Nanobody design against a MoaD/ThiS family protein

The target was a MoaD/ThiS family protein from Pseudomonadota, possibly a single domain of it: MAAPPPRPSSAWVSAEHRALQVGIKVTGRLVDYFDGTEVILPTGASVAEALAAIGITADQVGLVAVNGESVARAQYGERLLGDGDSMTVLAPLTGG

The starting nanobody, numbered sequentially along its chain, was: QVQLQESGGGLVQAGGSLRLSCAVSGSIDNILSMGWYRQAPGKQREFVASIYSGGGTIYRDSVKGRFTISRDNAKNTVYLQMNSLKPEDTAVYYCNALKSISKTYGRAEKYWGQGTQVTVSS

Co-folded model of the target and the binder:
Amino acid sequence: MAAPPPRPSSAWVSAEHRALQVGIKVTGRLVDYFDGTEVILPTGASVAEALAAIGITADQVGLVAVNGESVARAQYGERLLGDGDSMTVLAPLTGG
Amino acid sequence: QVQLQESGGGLVQAGGSLRLSCAVSGSIDNILSMGWYRQAPGKQREFVASIYSGGGTIYRDSVKGRFTISRDNAKNTVYLQMNSLKPEDTAVYYCNALKSISKTYGRAEKYWGQGTQVTVSS
């Protein structure tokens, strides 16, 4: 007999004291959307959710790197973040 | 506090279609994004699709082109149109919402529905 899934919100609310702290660096005009240095997210948060939390949508992004490694746009929804990760978000290059 | 209620799941033959709905109620101001995740027995919950408050969408690669997430703001409802269903799409589908708690610090909380079963027979 398969038990119903545990209530993720109940378990994760208890683990809310263990939410992810993700360091954020934004560049260029993206500072107009987010001027902090970190975001607090629930465990299991993705790059896409981190972007949403700082008010930036995928179409405003030139590059996302997590801990120095770029993340392809197709992977924003599947790339999970860990506590203490550093996420850098660069605006698209405007050329010269 | 946000409450999410999924509906529209069921049994469908491979190649068929279903539309899932997620009704949102409660304190629905400052919703940053909504999304669909799924979990098959014995597997970890995995991302399916999400929609930003501004309308941008992101899909898991394996469903892109087959699934469409959309939003009806008048009804406070998010939909997942699932076409060309395959047995590997069988899972419990969960709706979630990401709500801003503090814009200055980028703090957010995630809320989950109870799930709706989708079973795709071969």

All structures and binding effects here were predicted rather than measured, and may be mistaken.

The first mutant changed the nanobody's CDR3 with Leu98 to Val, Arg107 to Tyr and Ala108 to Pro. Leu98 had packed on the target's helical Glu49, while Arg107 lay against target Ile40, a strand residue whose backbone hydrogen-bonded with that of Ala108. Binding-wise, the mutant was predicted to be impaired, and the starting design remained the parent sequence. No reliable pose emerged. Proline lacks a backbone NH and may have disrupted the strand pairing, though all three edits were suspects.

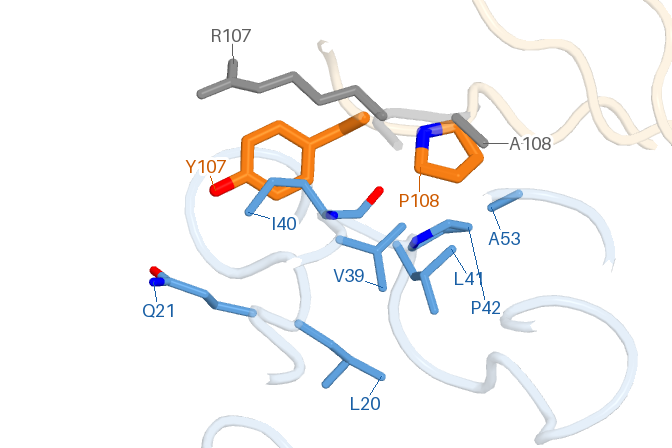
Ala108 to Pro and Arg107 to Tyr, overlaid on the parent pose near target Ile40 and Pro42, with old side chains gray, new ones orange and target residues blue. Throughout, dashed lines are the polar contacts of just the one model drawn; the text goes by what most predictions agree on, which may be fewer bonds.

The second mutant combined Leu32 to Gly, Leu98 to Phe and Gly106 to Glu. Leu32, in CDR1, had rested on the target's helical Ala52 and Ala53, Leu98 on Glu49, and Gly106 had grazed target Val39 and Ile40. As a result of these edits, predicted affinity decreased. The binder could not be placed with confidence. Larger side chains at 98 and 106 may have crowded CDR3.

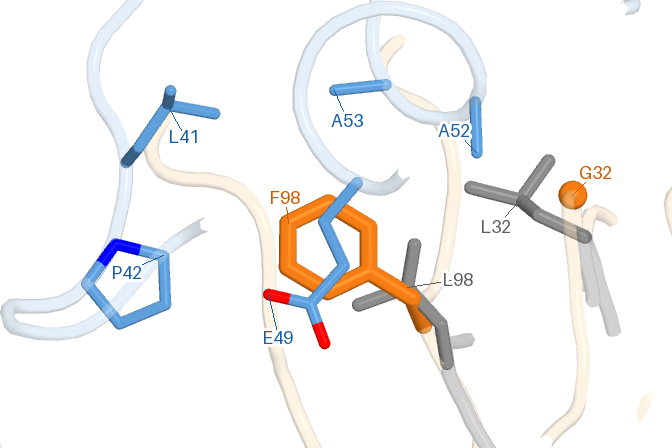
Leu98 to Phe and Leu32 to Gly, with target Glu49, Ala52 and Ala53.

Next came Tyr105 to Leu and Ala108 to Thr, both in CDR3. Tyr105 had only brushed target Ile40, whereas Ala108 shared a backbone hydrogen bond with it. Benchmarked against the parent sequence, this mutant ranked lower for predicted binding. Its pose was uncertain. Threonine can still make backbone bonds, so its branched side chain may have been the difficulty.

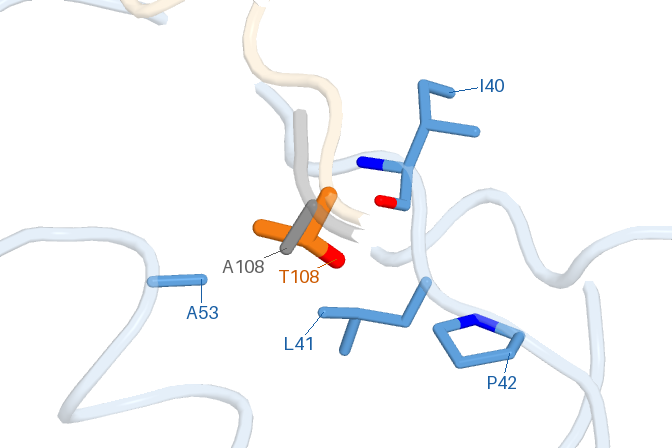
Ala108 to Thr, overlaid on the parent pose beside target Ile40, Leu41 and Ala53.

The fourth mutant carried Ser33 to Met in CDR1 and Gly54 to Asp in CDR2. Ser33 had scarcely reached target Ala52, and Gly54 had no lasting contact. The predicted consequence was improved binding, and this became the parent sequence. Met33 packed on target Ala48, Glu49 and Ala52, while Asp54 sat near the like-charged target Asp59. Methionine's long, flexible chain covering the helix face seemed the likelier benefit, although neither edit was tested alone.

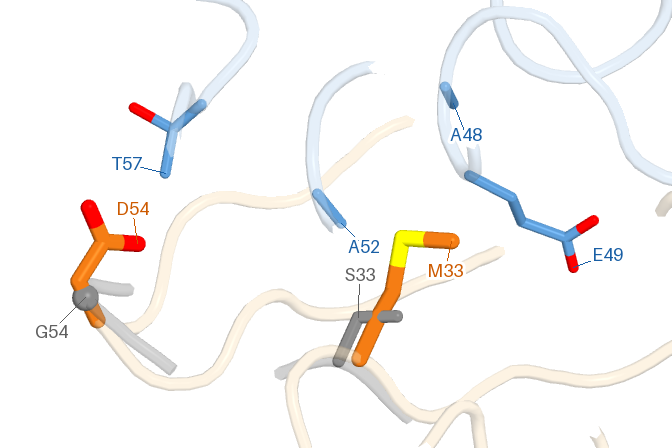
Ser33 to Met and Gly54 to Asp, with target Ala48, Glu49, Ala52 and Thr57.

Tyr52 to Lys in CDR2 was paired with Glu109 to Tyr in CDR3. Tyr52 had hydrogen-bonded to the backbone of target Ala48 and packed on target Ala52 and Thr57, while Glu109 had little contact beyond grazing Pro42. Modelled target engagement was reduced relative to the parent sequence. No dependable pose was found, perhaps because lysine could not replace a flat ring tipped with a hydroxyl.

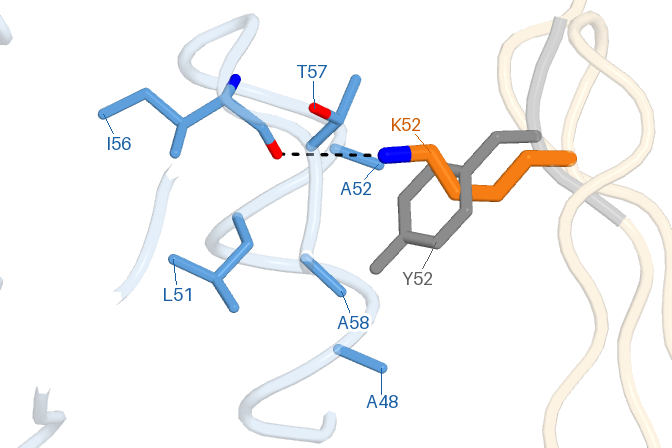
Tyr52 to Lys, with target Ala48, Ala52 and Thr57.

The sixth mutant had Tyr59 to Ala, Leu98 to Glu and Gly106 to Leu. Tyr59, in CDR2, had brushed target Ala74, Leu98 had packed on Glu49, and Gly106 by now made a backbone hydrogen bond with target Ile40. Binding was predicted to be severely impaired. The pose was unresolved. Glu98 would have put a negative charge beside Glu49, and leucine at 106 may have hindered the strand pairing.

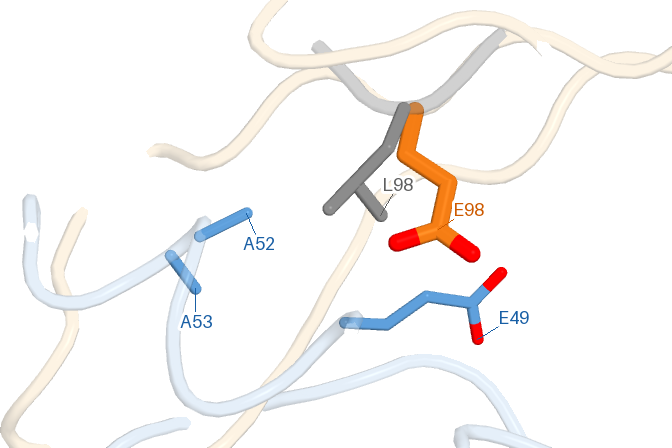
Leu98 to Glu, overlaid on the parent pose near target Glu49, Ala52 and Ala53.

Leu32 to Ser, Ser100 to Thr and Tyr105 to Pro followed. Leu32 had covered target Ala52 and Ala53. In CDR3, Ser100 had no steady contact and Tyr105 only skimmed target Glu38 and Val39. With these edits, predicted affinity increased greatly, and the mutant became the parent sequence. Ser32 hydrogen-bonded to the backbone of Ala52 while still packing on it, and Thr100 bonded to the backbone of Ala53. Pro105 made no lasting contact. In CDR2, Tyr52 and Ile58 gained packing on target Ala58, and Asp54 gained a hydrogen bond to target Thr57. Small hydroxyl side chains plausibly suited the exposed backbone at the helix end and let the binder settle closer, but the credit could not be divided.

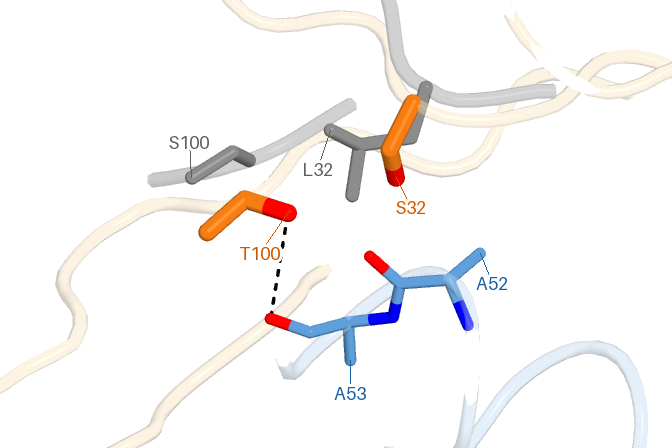
Leu32 to Ser and Ser100 to Thr, with target Ala52 and Ala53.

The eighth mutant combined Ser32 to Leu with Lys110 to Leu. Ser32 had bonded to the backbone of target Ala52, and Lys110, in CDR3, had packed on target Pro42 and Glu49 and formed a salt bridge with the latter. Against the parent sequence, it ranked far lower for predicted binding. No trustworthy pose remained. Leucine at 32 could not make serine's hydrogen bond and may have been too bulky for the new fit, though the share of each edit was unknown.

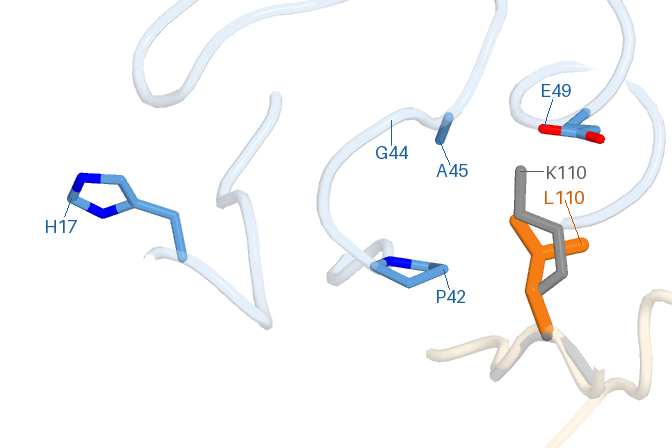
Lys110 to Leu, with target Pro42 and Glu49.

Ser32 to Asp, Asp54 to His and Asn96 to Thr were tried together. The old residues had hydrogen-bonded to the target's Ala52 backbone, Thr57 and Glu49, respectively. In the prediction, binding worsened. Asp32 hardly reached Ala52, His54 kept only packing on Thr57, and Thr96 lost steady contact. The binder's Leu98 and Thr100 also let go of target Ala53. The lost hydrogen bonds probably outweighed any relief from removing a negative charge near target Asp59.

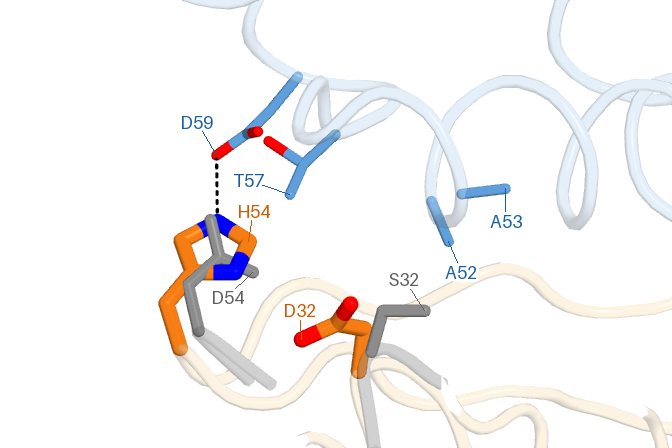
Asp54 to His and Ser32 to Asp, with target Ala52, Thr57 and Asp59.

The tenth mutant carried Asp54 to Arg, Glu109 to Val and Lys110 to Val. Asp54 had bonded to target Thr57 near Asp59, Glu109 had grazed Pro42, and Lys110 had contacted Pro42 and Glu49. Computed target engagement was reduced. The binder took a different pose, with Arg54 on target Phe34 and Ile54 and the valines just reaching the stretch from Val13 to Glu16. Arginine did not pair with Asp59, and changing contacts on both sides of the site may have dislodged the binder.

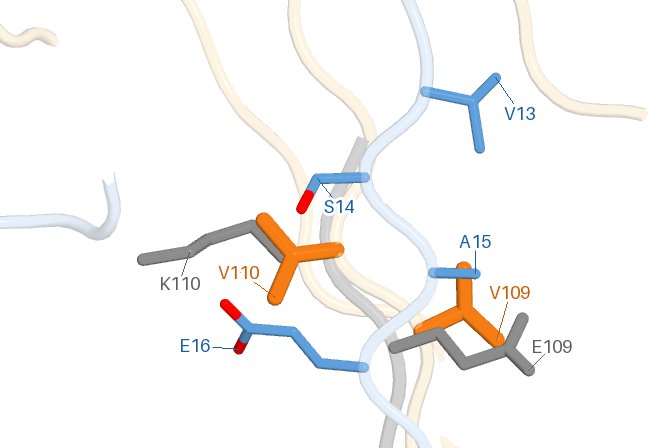
Lys110 to Val and Glu109 to Val, with the old binder overlaid on the new pose beside target Val13 to Glu16.

Thr100 to Ile was then combined with Lys110 to Leu. Thr100 had supplied the hydrogen bond to the backbone of target Ala53, and Lys110 the salt bridge to Glu49. Binding-wise, the mutant was predicted to be improved, and it became the parent sequence. Ile100 packed on Ala53, and Leu110 on Pro42 and Glu49. Nonpolar packing apparently made up for both polar bonds, which can be worth little when exposed to water. Since Leu110 was accommodated here, the eighth mutant's loss more likely arose from Leu32.

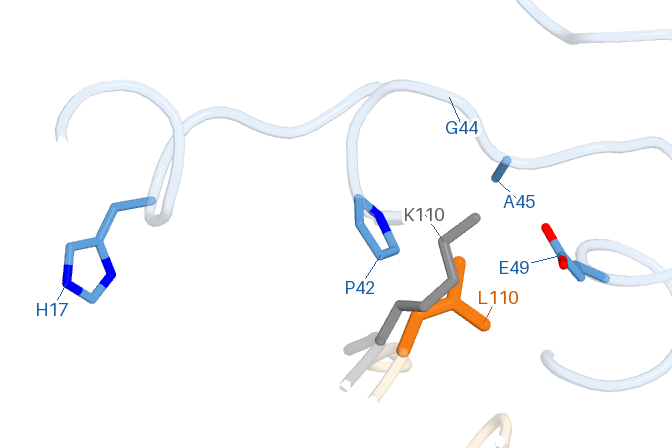
Lys110 to Leu, shown against target Pro42, Ala45 and Glu49.

The twelfth mutant had Ile58 to Trp and Arg107 to Met. Ile58 had packed on target Ala58 and Tyr76, and Arg107 on Ile40. As a result, predicted affinity fell steeply. Trp58 kept both partners and added target Arg73, and Met107 still lay on Ile40, but the binder's Thr57 lost its backbone hydrogen bond to Arg73. The large ring may have displaced CDR2, or arginine's charge may have mattered; the contacts did not fully explain so large a drop.

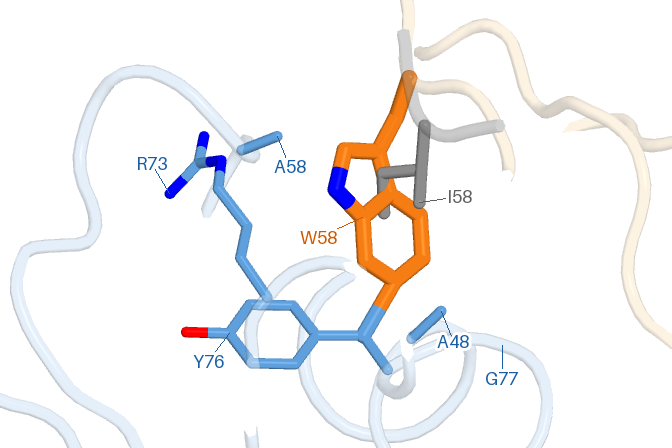
Ile58 to Trp, with target Ala58, Arg73 and Tyr76.

Tyr52 to Phe came with Ala108 to Asn. Tyr52 had bonded to the backbone of target Ala48 and packed on Ala52, Thr57 and Ala58, while Ala108 paired with target Ile40 and packed on Ala53. This mutant ranked far below the parent sequence for predicted binding. It gave no reliable pose. Phenylalanine lacked the bonding hydroxyl, and asparagine may have been too large between strand and helix.

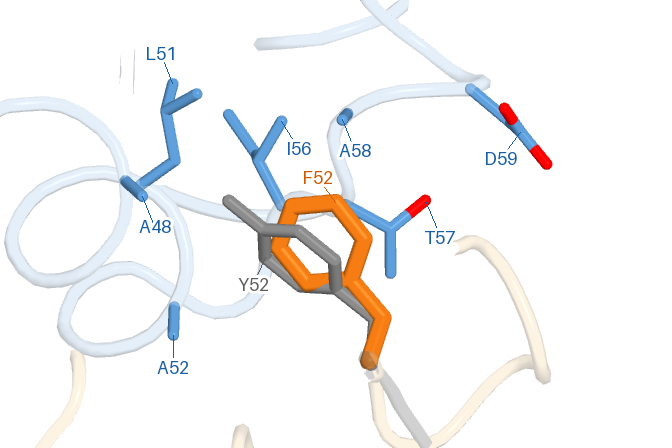
Tyr52 to Phe, overlaid on the parent pose near target Ala48, Ala52, Thr57 and Ala58.

The fourteenth mutant combined Asp54 to Gly with Arg107 to Asp. Asp54 had packed on and hydrogen-bonded to target Thr57, and Arg107 had lain along Ile40. Binding was predicted to worsen sharply. The binder's position was uncertain. Glycine, the starting residue, offered Thr57 no side chain, and short, charged aspartate was probably a poor cover for Ile40.

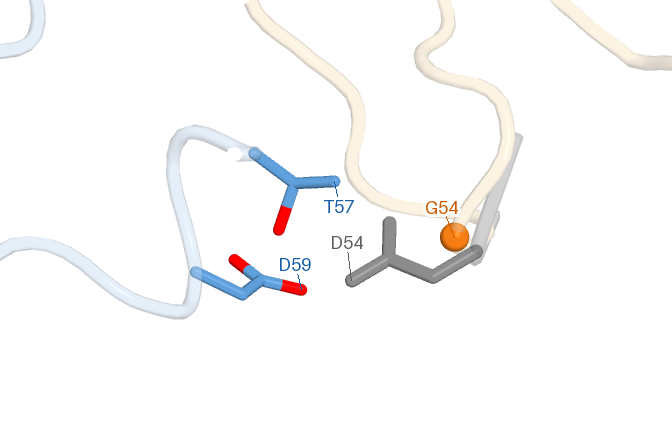
Asp54 to Gly, overlaid on the parent pose beside target Thr57 and Asp59.

The same binder positions, facing target Thr57 and Ile40, were then changed with Asp54 to Thr and Arg107 to Pro. Modelled engagement was greatly reduced relative to the parent sequence. Again no pose could be trusted. Threonine may not have reproduced aspartate's hydrogen bond, and proline may have distorted the backbone between Gly106 and Ala108, both paired with Ile40.

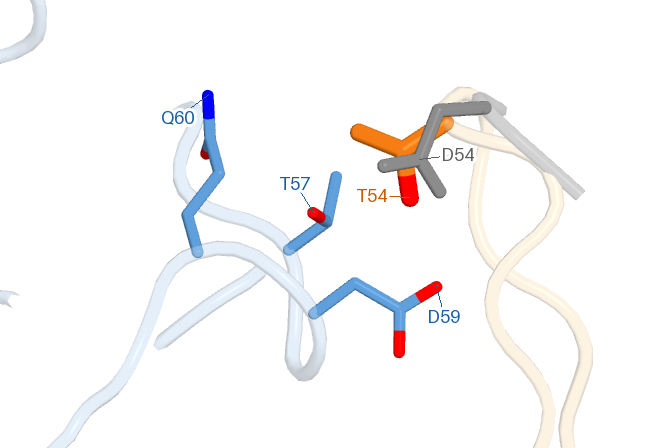
Asp54 to Thr, overlaid on the parent pose near target Thr57, Asp59 and Gln60.

Tyr52 to Gln was paired with Arg107 to Met. Tyr52 had bridged the target's Ala48 backbone, Ala52, Thr57 and Ala58, and Arg107 had covered Ile40. Binding-wise, the mutant was predicted to be badly impaired. Gln52 bonded instead to the backbones of target Ile56 and Ala58 and packed only on Thr57, while Met107 stayed on Ile40. Losing tyrosine's hold on the helix was a plausible cause, though Met107 had now appeared in two steep declines.

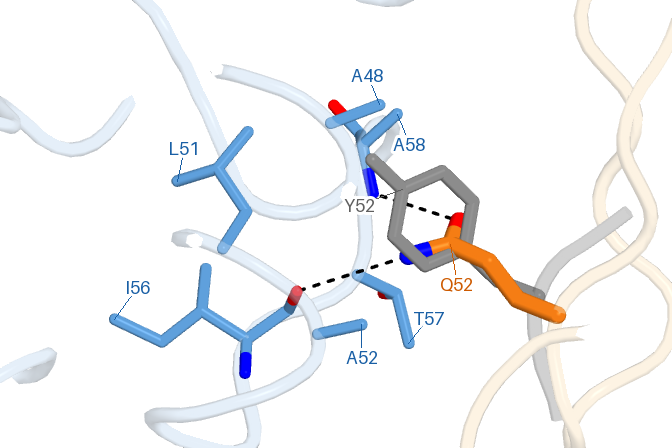
Tyr52 to Gln, with target Ala48, Ile56, Thr57 and Ala58.

The seventeenth mutant carried Asp54 to Gln, Ile100 to Phe and Lys103 to Glu. Asp54 had bonded to target Thr57, Ile100 had packed on Ala53, and Lys103, in CDR3, had brushed target Tyr33 and Phe34. Predicted affinity decreased greatly. With no credible pose, the cause was unclear, although glutamine and phenylalanine may both have been too large.

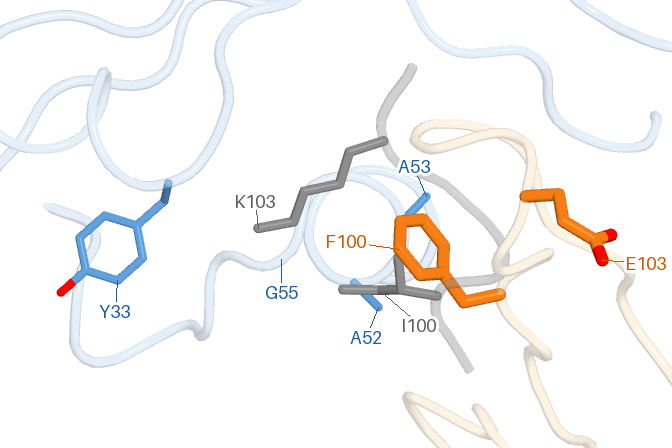
Ile100 to Phe and Lys103 to Glu, with target Tyr33, Ala53 and Gly55.

Ile58 to Thr was combined with Ile100 to Arg. Ile58 had rested on target Ala58 and Tyr76, and Ile100 on Ala53. Compared with the parent sequence, the mutant ranked far lower for predicted binding. Arg100 bonded to the Ala53 backbone and packed on target Ala53, Ile54 and Gly55, but Thr58 only grazed Ala58. The binder's Tyr52 and Thr57 lost their hydrogen bonds to target Ala48 and Arg73. A loosened CDR2 probably cost more than arginine added.

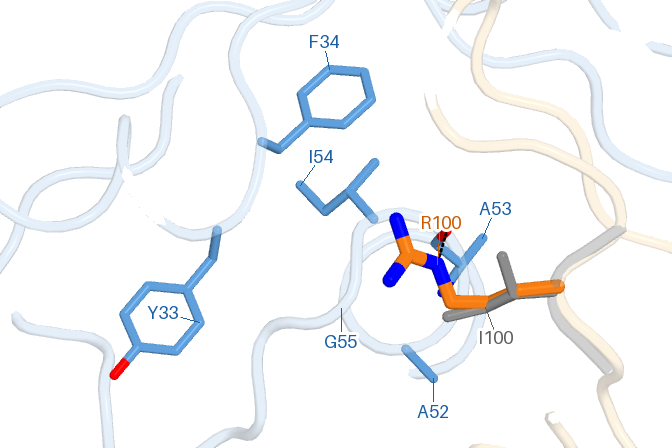
Ile100 to Arg, with target Ala53, Ile54 and Gly55.

The best design was the eleventh mutant, which had a confidently modelled interface and was predicted to bind far better than the start. It carried Leu32 to Ser, Ser33 to Met, Gly54 to Asp, Ser100 to Ile, Tyr105 to Pro and Lys110 to Leu: QVQLQESGGGLVQAGGSLRLSCAVSGSIDNISMMGWYRQAPGKQREFVASIYSDGGTIYRDSVKGRFTISRDNAKNTVYLQMNSLKPEDTAVYYCNALKIISKTPGRAELYWGQGTQVTVSS

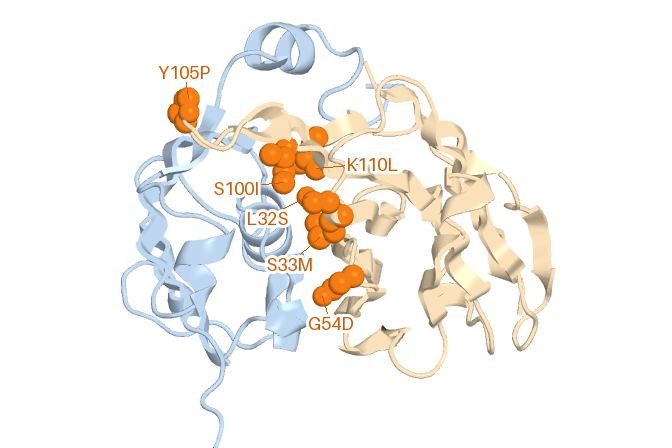
The final complex, with the target pale blue, the binder pale orange and side chains that differ from the start as orange spheres.

The predictions favored a close fit around the target helix bearing Ala48, Glu49, Ala52 and Ala53, though edits always came in groups, so single-position preferences were inferences. On the binder, that meant a small hydrogen-bond donor at 32, methionine at 33 and aliphatic side chains at 98, 100 and 110, with Tyr37 and Asn96 bonding to Glu49. A salt bridge from 110 was dispensable. Along target Ile40, the predictions favored small Gly106 and Ala108 for backbone pairing, with Arg107 lying across the isoleucine.

In CDR2, they favored Tyr52 with both ring and hydroxyl, Asp54 bonded to target Thr57 despite nearby Asp59, and medium-sized, nonpolar Ile58 against target Ala58 and Tyr76. Framework Phe47 and Arg60 completed the site by packing on target Gly77 and Glu78 and forming a salt bridge with Glu78. The changes to avoid, on these predictions, were proline or added bulk in the strand-pairing segment, acid beside Glu49, replacement of Tyr52, Asp54 or Arg107, and large side chains at 58 or 100 that might add local contacts while unseating CDR2.